The binder covers a largely hydrophobic surface of a GIY-YIG domain-containing protein from Streptomyces, where helices lie beside an exposed strand edge and charged residues line the rim.

Target sequence: MPRDLDDRPTALYRLRDDASRLLYVGITTDPEERFRQHASLSPWWSLVTDRSIEWHTTRPSAEEAEGIAIRDEAPLYNRAGSGGPDAVAADFPVGEEVSISQLRARLADVVHASAVGGQITFITKNGRPFVAFVPVDVAEAHEAKQTA

Starting minibinder, 93 residues: DPDEDFEEFAEILEEAVRPDRREEVLSSLSPERREELRKAPPSFVYVPPGSPDGSDAFSREERERLIKIAEELSGVFGTRFVLVFRSASEAEQ

Predicted complex (target, then binder):
């Protein structure tokens, strides 16, 4: 990587919804361009109601802060890149993705991640979420929204 | 094709509940993780609503098949499986 790219001011950004849930953390040298990309490619973009930007003087500084934020703050969508959501993804905006073909070998891990780890796992076919494994507290929160 | 996706998903789960497959299914979990799962709260599987024309995602027969599978999976993993079926009528008609 060129040294001048490493020296460029780089923004760490956080995107939140109207419930202040942290949706996404990323870095960019151009937030306006990056947000246009998200609006085009990221199905969760319609949930964003708040944006914060923290400028770092160098890219390595921003990269370190990004890694810490993703690890410590657990943003909902930092597995982006799978394309638009299906109805399951609209109900549960966070989760890991496992294809149907991978599920055969990974079923026990998926069940453990949901029941013990508190994760949502989307089972996908051709990049499209088909069903979701969810922990009980997520299921209860979702059912409360359906009855309100 | 949603019907092929359901069939593939159901077959994976049905294979997982076979007595001769139980150890293979659990082999990815260490004994410690198996114990964590046994103590864990219920797992839930959410299925999307059907097409925009108001049809359910799964037929009655498909739902009955998954309910039976979920009961058997509870025995395999030592935690309760709960299936949640979303209908198109819940998506506001």

The binder's first helix lies against target Ile100, Leu103 and Leu107, its third helix meets target Val111, His112 and Val116, and its first strand pairs with the target strand running from Phe130 to Val134. All structures and outcomes here are computed predictions, and real binding may differ. Each step mutates the parent sequence, meaning the best design so far, and is compared with it.

## Step 1: F9W and A40D

Binder Phe9, in the first helix, sits among target Leu103, Phe130, Val131 and Phe133, while binder Ala40, in a loop, touches target Ala115. Together, F9W and A40D rank far worse and are dropped. The variant cannot be placed reliably on the target. The larger ring may crowd its pocket, or the aspartate may be poorly solvated against a nonpolar surface.

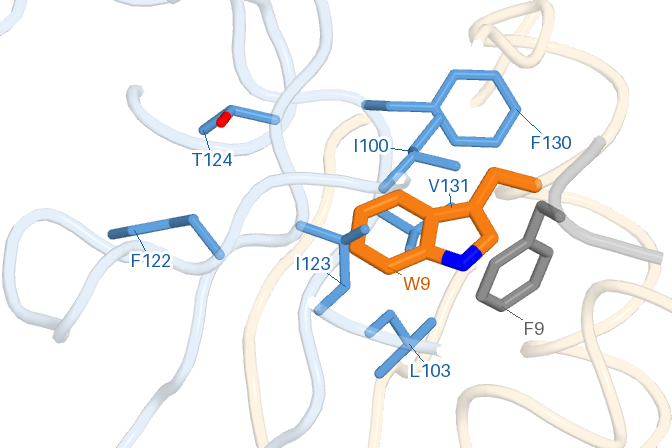
F9W near target Leu103, Phe130 and Val131, with the old side chain gray, the new one orange and target residues blue. Dashes in these pictures mark polar contacts in a single prediction; a bond that most other predictions lack is treated as absent in the text.

## Step 2: I12V

I12V shortens a first-helix side chain that touches target Ile100, Leu103 and Arg104. Predicted binding is essentially unchanged, and the parent sequence stays. Valine keeps target Leu103 and Arg104 but loses Ile100, suggesting that this particular contact adds little.

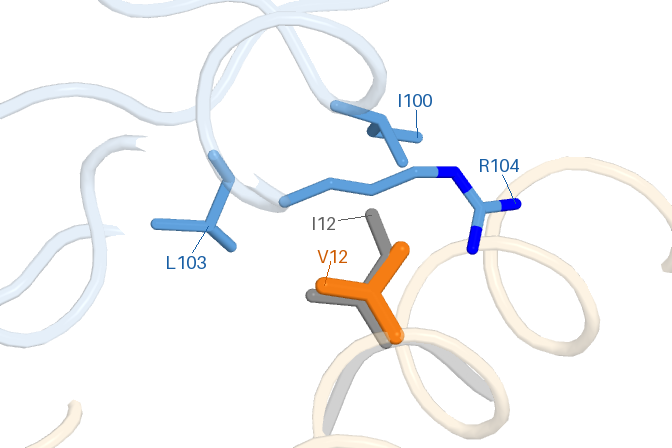
I12V beside target Ile100, Leu103 and Arg104.

## Step 3: F9Y and L13R

F9Y adds a hydroxyl to the binder ring nestled against target Leu103 and Phe133, and L13R replaces the leucine one helical turn away, which touches target Leu107. The pair is predicted to diminish binding sharply and is discarded. No dependable complex emerges. Both mutations bring polar groups into a hydrophobic patch, so either could be responsible.

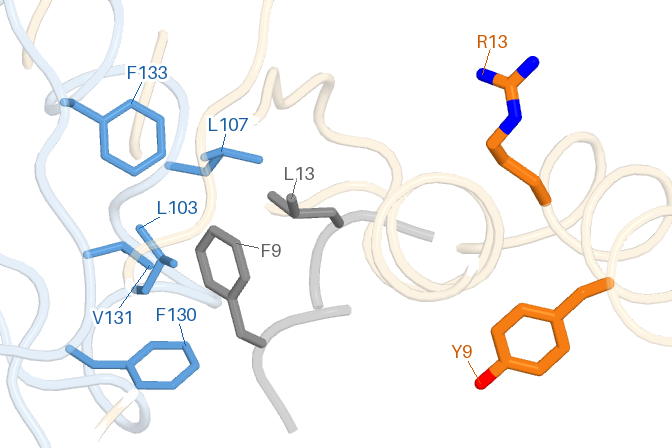
F9Y and L13R with target Leu103, Leu107, Phe130, Val131 and Phe133.

## Step 4: P42A and P48W

P42A and P48W replace the prolines at either end of the binder's first strand. Pro42 only grazes target Val136, whereas Pro48 rests on target Val88, Phe130 and Val131. The variant is superior by the score, and both mutations enter the parent sequence.

Binder Trp48 keeps those neighbors, adds target Ala132 and forms a backbone hydrogen bond with target Phe130. The binder shifts, giving up some contacts elsewhere while its Asp5 gains a salt bridge to target Lys125. Proline lacks an amide hydrogen, so replacing it plausibly extends the strand pairing, though neither mutation is tested alone.

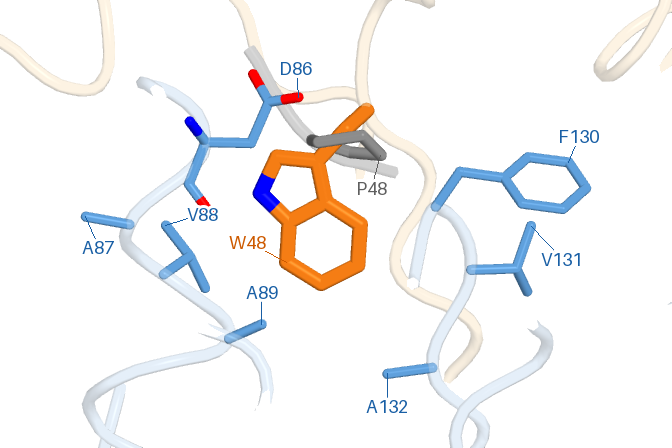
P48W among target Val88, Phe130, Val131 and Ala132.

## Step 5: I12V

I12V is now made in the new parent sequence, where binder Ile12 still meets target Ile100, Leu103 and Arg104. The two designs rank about level, so isoleucine stays. The binder moves and valine again loses target Ile100, supporting the inference that a smaller hydrophobic side chain suffices here.

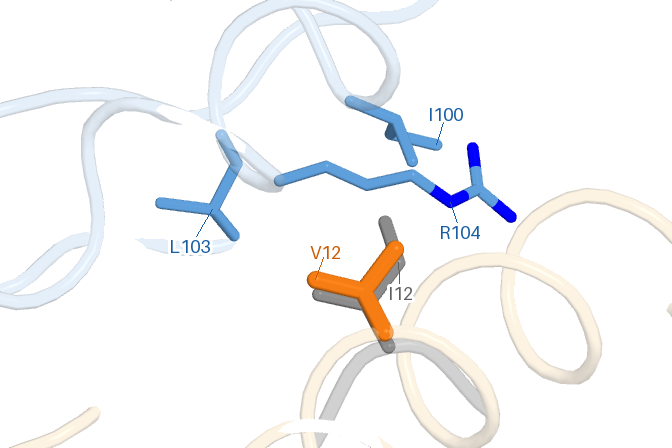
I12V with target Ile100, Leu103 and Arg104.

## Step 6: D5E

Binder Asp5, in the first helix, touches target Phe130 and forms salt bridges with target Lys125 and Arg128. Lengthening it through D5E leaves predicted binding much as it was, and the mutation is not kept. Glutamate still lies against target Lys125 and Phe130 but makes neither salt bridge. Such ion pairs may be worth little where water competes for the charges.

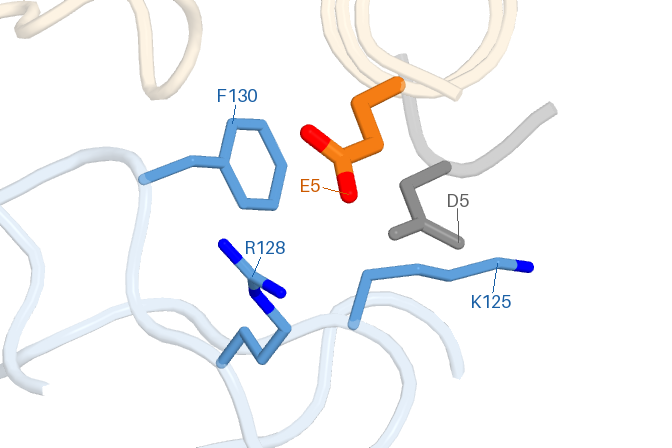
D5E near target Lys125, Arg128 and Phe130.

## Step 7: R86Y

R86Y replaces an arginine in the binder's second strand that touches target Val88. The result is neither clearly superior nor inferior by the score, and arginine remains. Tyrosine keeps that contact, reaches target Arg79 and hydrogen bonds to target Asp91. The added contacts do not explain why nothing is gained.

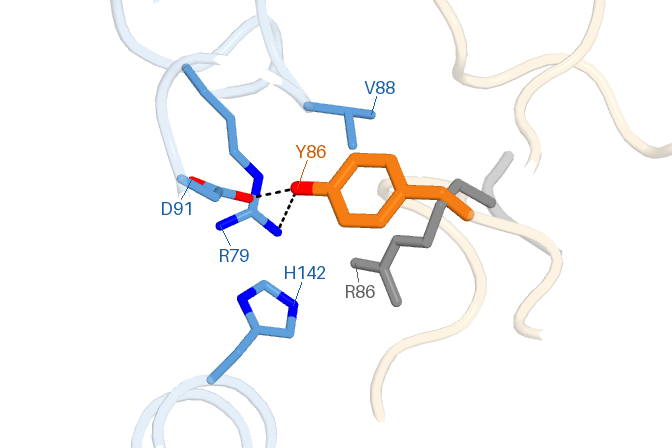
R86Y with target Arg79, Val88, Asp91 and His142.

## Step 8: L29E

Binder Leu29 reaches from a loop to target Ala108 and His112, and L29E makes it acidic. Predicted binding is reduced, so leucine is retained. Glutamate touches only target Ala108. Binder Ser28 also loses its hydrogen bond to target Asp109, although binder Arg33 gains a salt bridge there. The loss of nonpolar cover on the target helix probably outweighs that new pair.

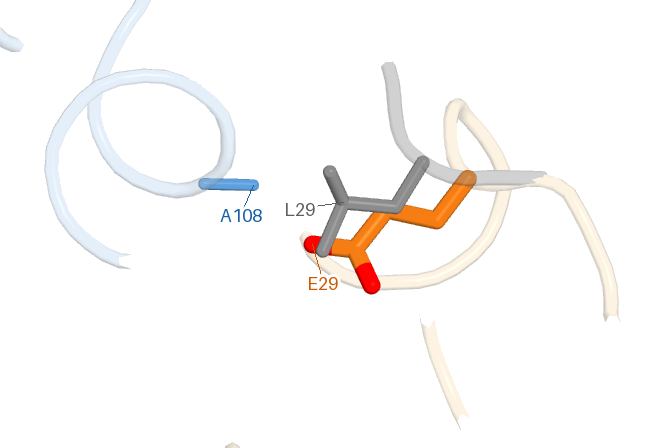
L29E beside target Ala108.

## Step 9: S43A

S43A removes a hydroxyl from the binder's first strand, where the serine makes only glancing contact with target Ser114, Ala115, Phe133 and Val134. This mutation is predicted to boost binding and is carried forward. The binder resettles, with alanine just brushing target Val111 and Ala115. Contacts explain little here, but a methyl group may cost less than a hydroxyl to withdraw from water.

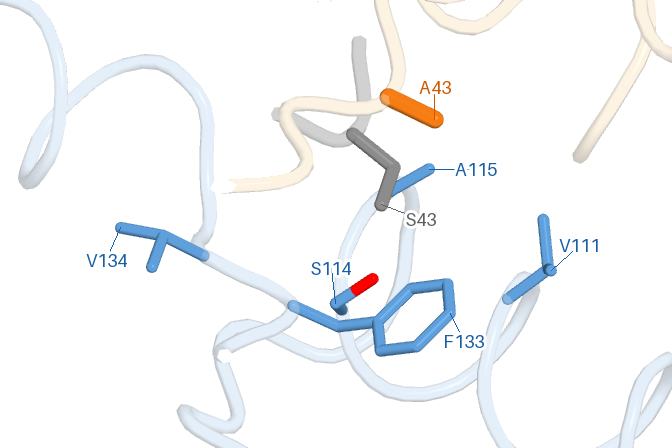
S43A among target Val111, Ser114, Ala115, Phe133 and Val134.

## Step 10: L26A and Y46E

L26A trims a second-helix leucine that skims target Ala108. Y46E replaces a first-strand tyrosine that lies against target Phe92, Val134 and Ala139, hydrogen bonds to Glu143 and pairs with the backbone of Ala132. The variant ranks worse and is set aside.

Binder Ala26 has no consistent contact, and Glu46 hardly reaches the target. The backbone bond to target Val134 passes from binder Phe44 to Ala43, suggesting a slipped strand. Loss of the ring and repulsion from target Glu143 are plausible causes, though L26A may contribute.

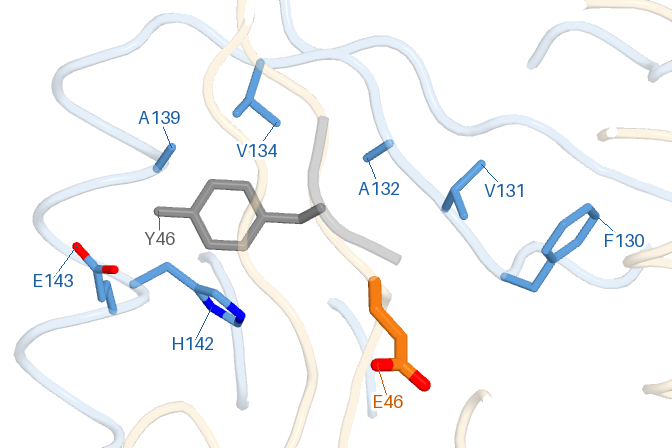
Y46E near target Ala132, Val134, Ala139, His142 and Glu143.

## Step 11: A40F and Y46M

A40F enlarges the binder's loop residue on target Ala115, while Y46M replaces the tyrosine spanning target Phe92, Val134, Ala139 and Glu143. This combination is inferior by the score, and neither mutation is kept. Binder Phe40 adds target Val116, but Met46 touches only target Val131, and the strand pairing slips in the same way. A flexible side chain may fail to anchor the strand, although the effect of A40F cannot be separated.

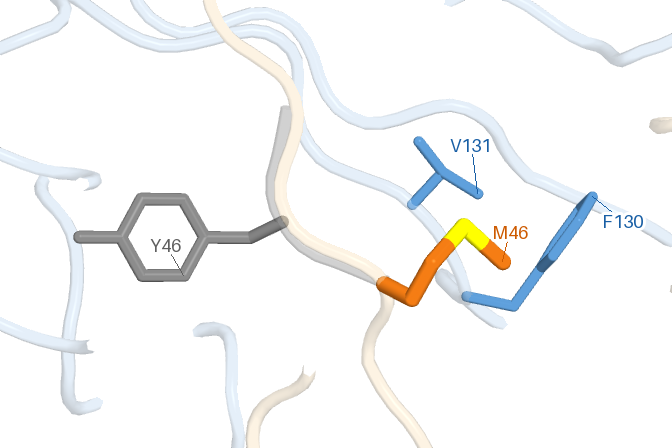
Y46M with target Phe130 and Val131.

## Step 12: Y46I and A91E

Y46I puts a branched side chain in place of the same tyrosine, and A91E alters a fifth-helix residue in faint contact with target Gln146. Predicted binding is reduced, leaving the parent sequence in place. Binder Ile46 holds target Phe92, Val134 and the backbone bond to Ala132 but loses Ala139 and Glu143; binder Glu91 finds no lasting partner. Every replacement of the tyrosine so far comes with a second mutation, yet their shared losses suggest that its reach and hydroxyl matter.

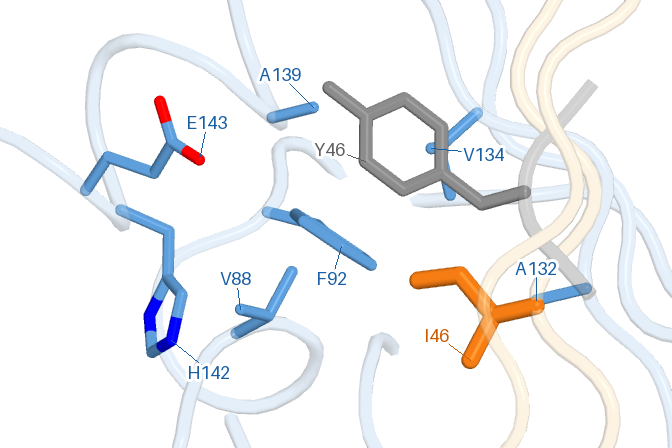
Y46I among target Phe92, Ala132, Val134, Ala139 and Glu143.

## Step 13: L13E

L13E places a carboxylate where binder Leu13 meets target Leu107. The design ranks far worse and is rejected. Its position on the target is too uncertain to read contacts from, but burying a charge against leucine is the likely cost. By the same reasoning, L13R could have been enough to cause the result in step 3.

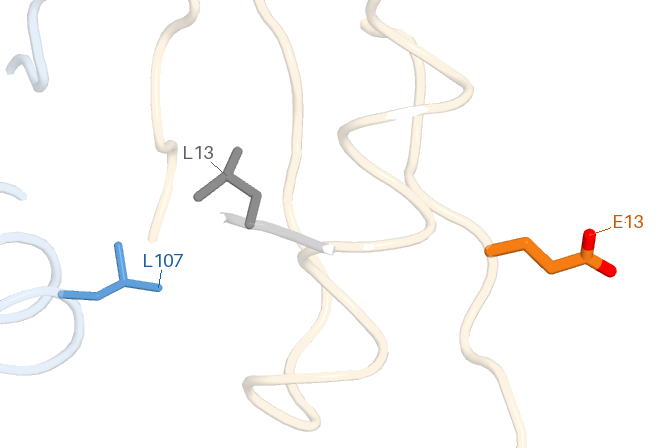
L13E beside target Leu107.

## Step 14: A43V

Binder Ala43 lies at the limit of contact with target Val111 and Ala115, and A43V enlarges it. Predicted binding is improved, and valine joins the parent sequence. It sits firmly against target Ala115 and Phe133, while the shifted binder loses its Asp5 salt bridge to target Lys125 and its Pro41 contact with target Val136. Valine probably fills a small nonpolar gap, and its branched shape also suits a strand.

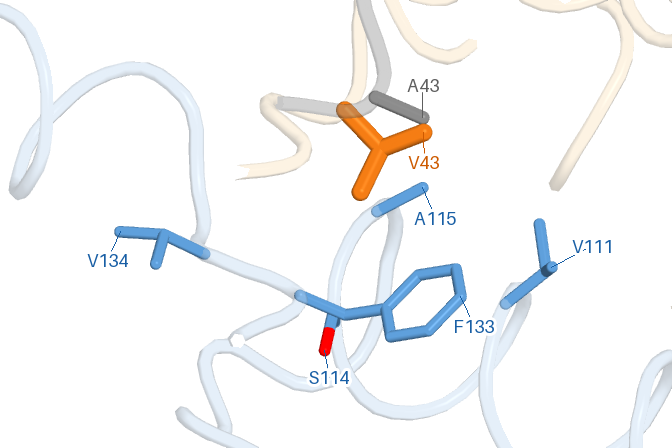
A43V with target Val111, Ser114, Ala115, Phe133 and Val134.

## Step 15: E15D and L37Y

E15D shortens the first-helix residue that forms a salt bridge with target Arg104, and L37Y enlarges a third-helix leucine resting on target Val111, His112 and Val116. The pair is greatly inferior by the score and is not adopted.

Binder Asp15 preserves the salt bridge. Tyr37 keeps the leucine's neighbors, adds target Ala115 and hydrogen bonds to the backbone of target Ala108. However, binder Ser28 and Leu29 lose their hold on the target helix. The bulky ring may pry that loop away, though E15D cannot be excluded.

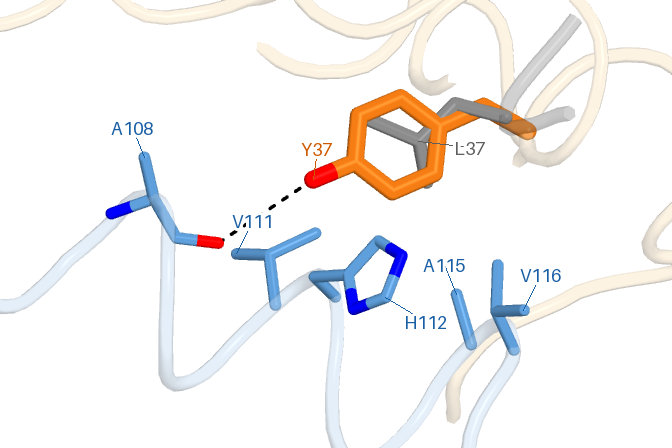
L37Y against target Ala108, Val111, His112, Ala115 and Val116.

## Step 16: D5S and F44L

D5S removes the binder charge next to target Lys125 and Phe130. F44L replaces a first-strand residue that covers target Val136 and Ala139 and pairs with the backbone of Val134. Together they are predicted to diminish binding, and both are dropped. The new residues keep these contacts, but binder Tyr46 loses its hydrogen bond to target Glu143. The cost may therefore be indirect, and it cannot be assigned to either mutation.

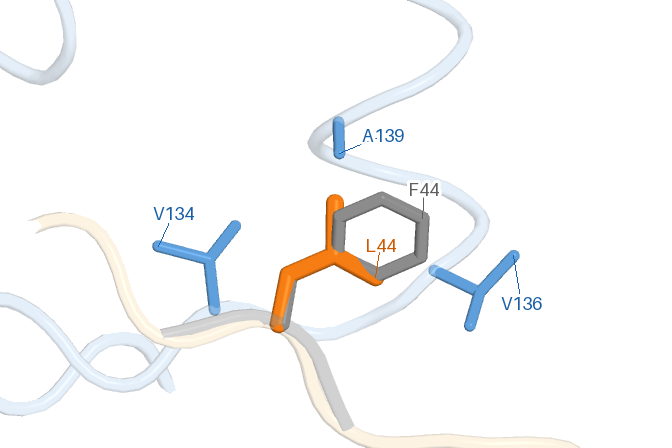
F44L with target Val134, Val136 and Ala139.

## What this target wants from a binder

The best design comes from step 14. It carries P42A, S43V (by way of alanine) and P48W, ranks far better than the start, and has a confidently predicted interface.

Final sequence: DPDEDFEEFAEILEEAVRPDRREEVLSSLSPERREELRKAPAVFVYVWPGSPDGSDAFSREERERLIKIAEELSGVFGTRFVLVFRSASEAEQ

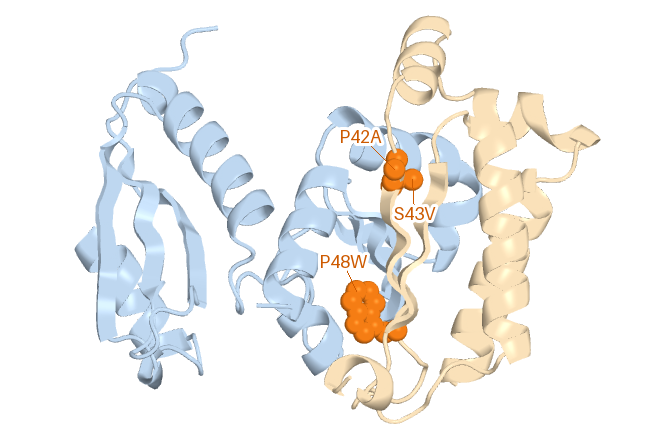
The final complex, with the target pale blue, the binder pale orange and side chains that differ from the start as orange spheres.

The predictions favor a binder strand that pairs with the target from Phe130 to Val134, apparently helped by having no proline at its ends. Along it, they favor a compact hydrophobic residue at binder position 43, with valine ahead of alanine and serine. Paired mutations suggest keeping binder Phe44, a Tyr46 that reaches target Glu143, and Trp48, which in the final model also touches target Phe92 and hydrogen bonds to target Asp91.

Against the target's helices, the predictions favor leucine over a charged residue at binder positions 13 and 29 and, less certainly, retaining Phe9 and Leu37. Binder positions 5, 12 and 86 tolerate glutamate, valine and tyrosine respectively, without gain. The changes to avoid appear to be charges on the hydrophobic face, larger or more polar rings at sites already filled, and substitutions that disturb the strand pairing.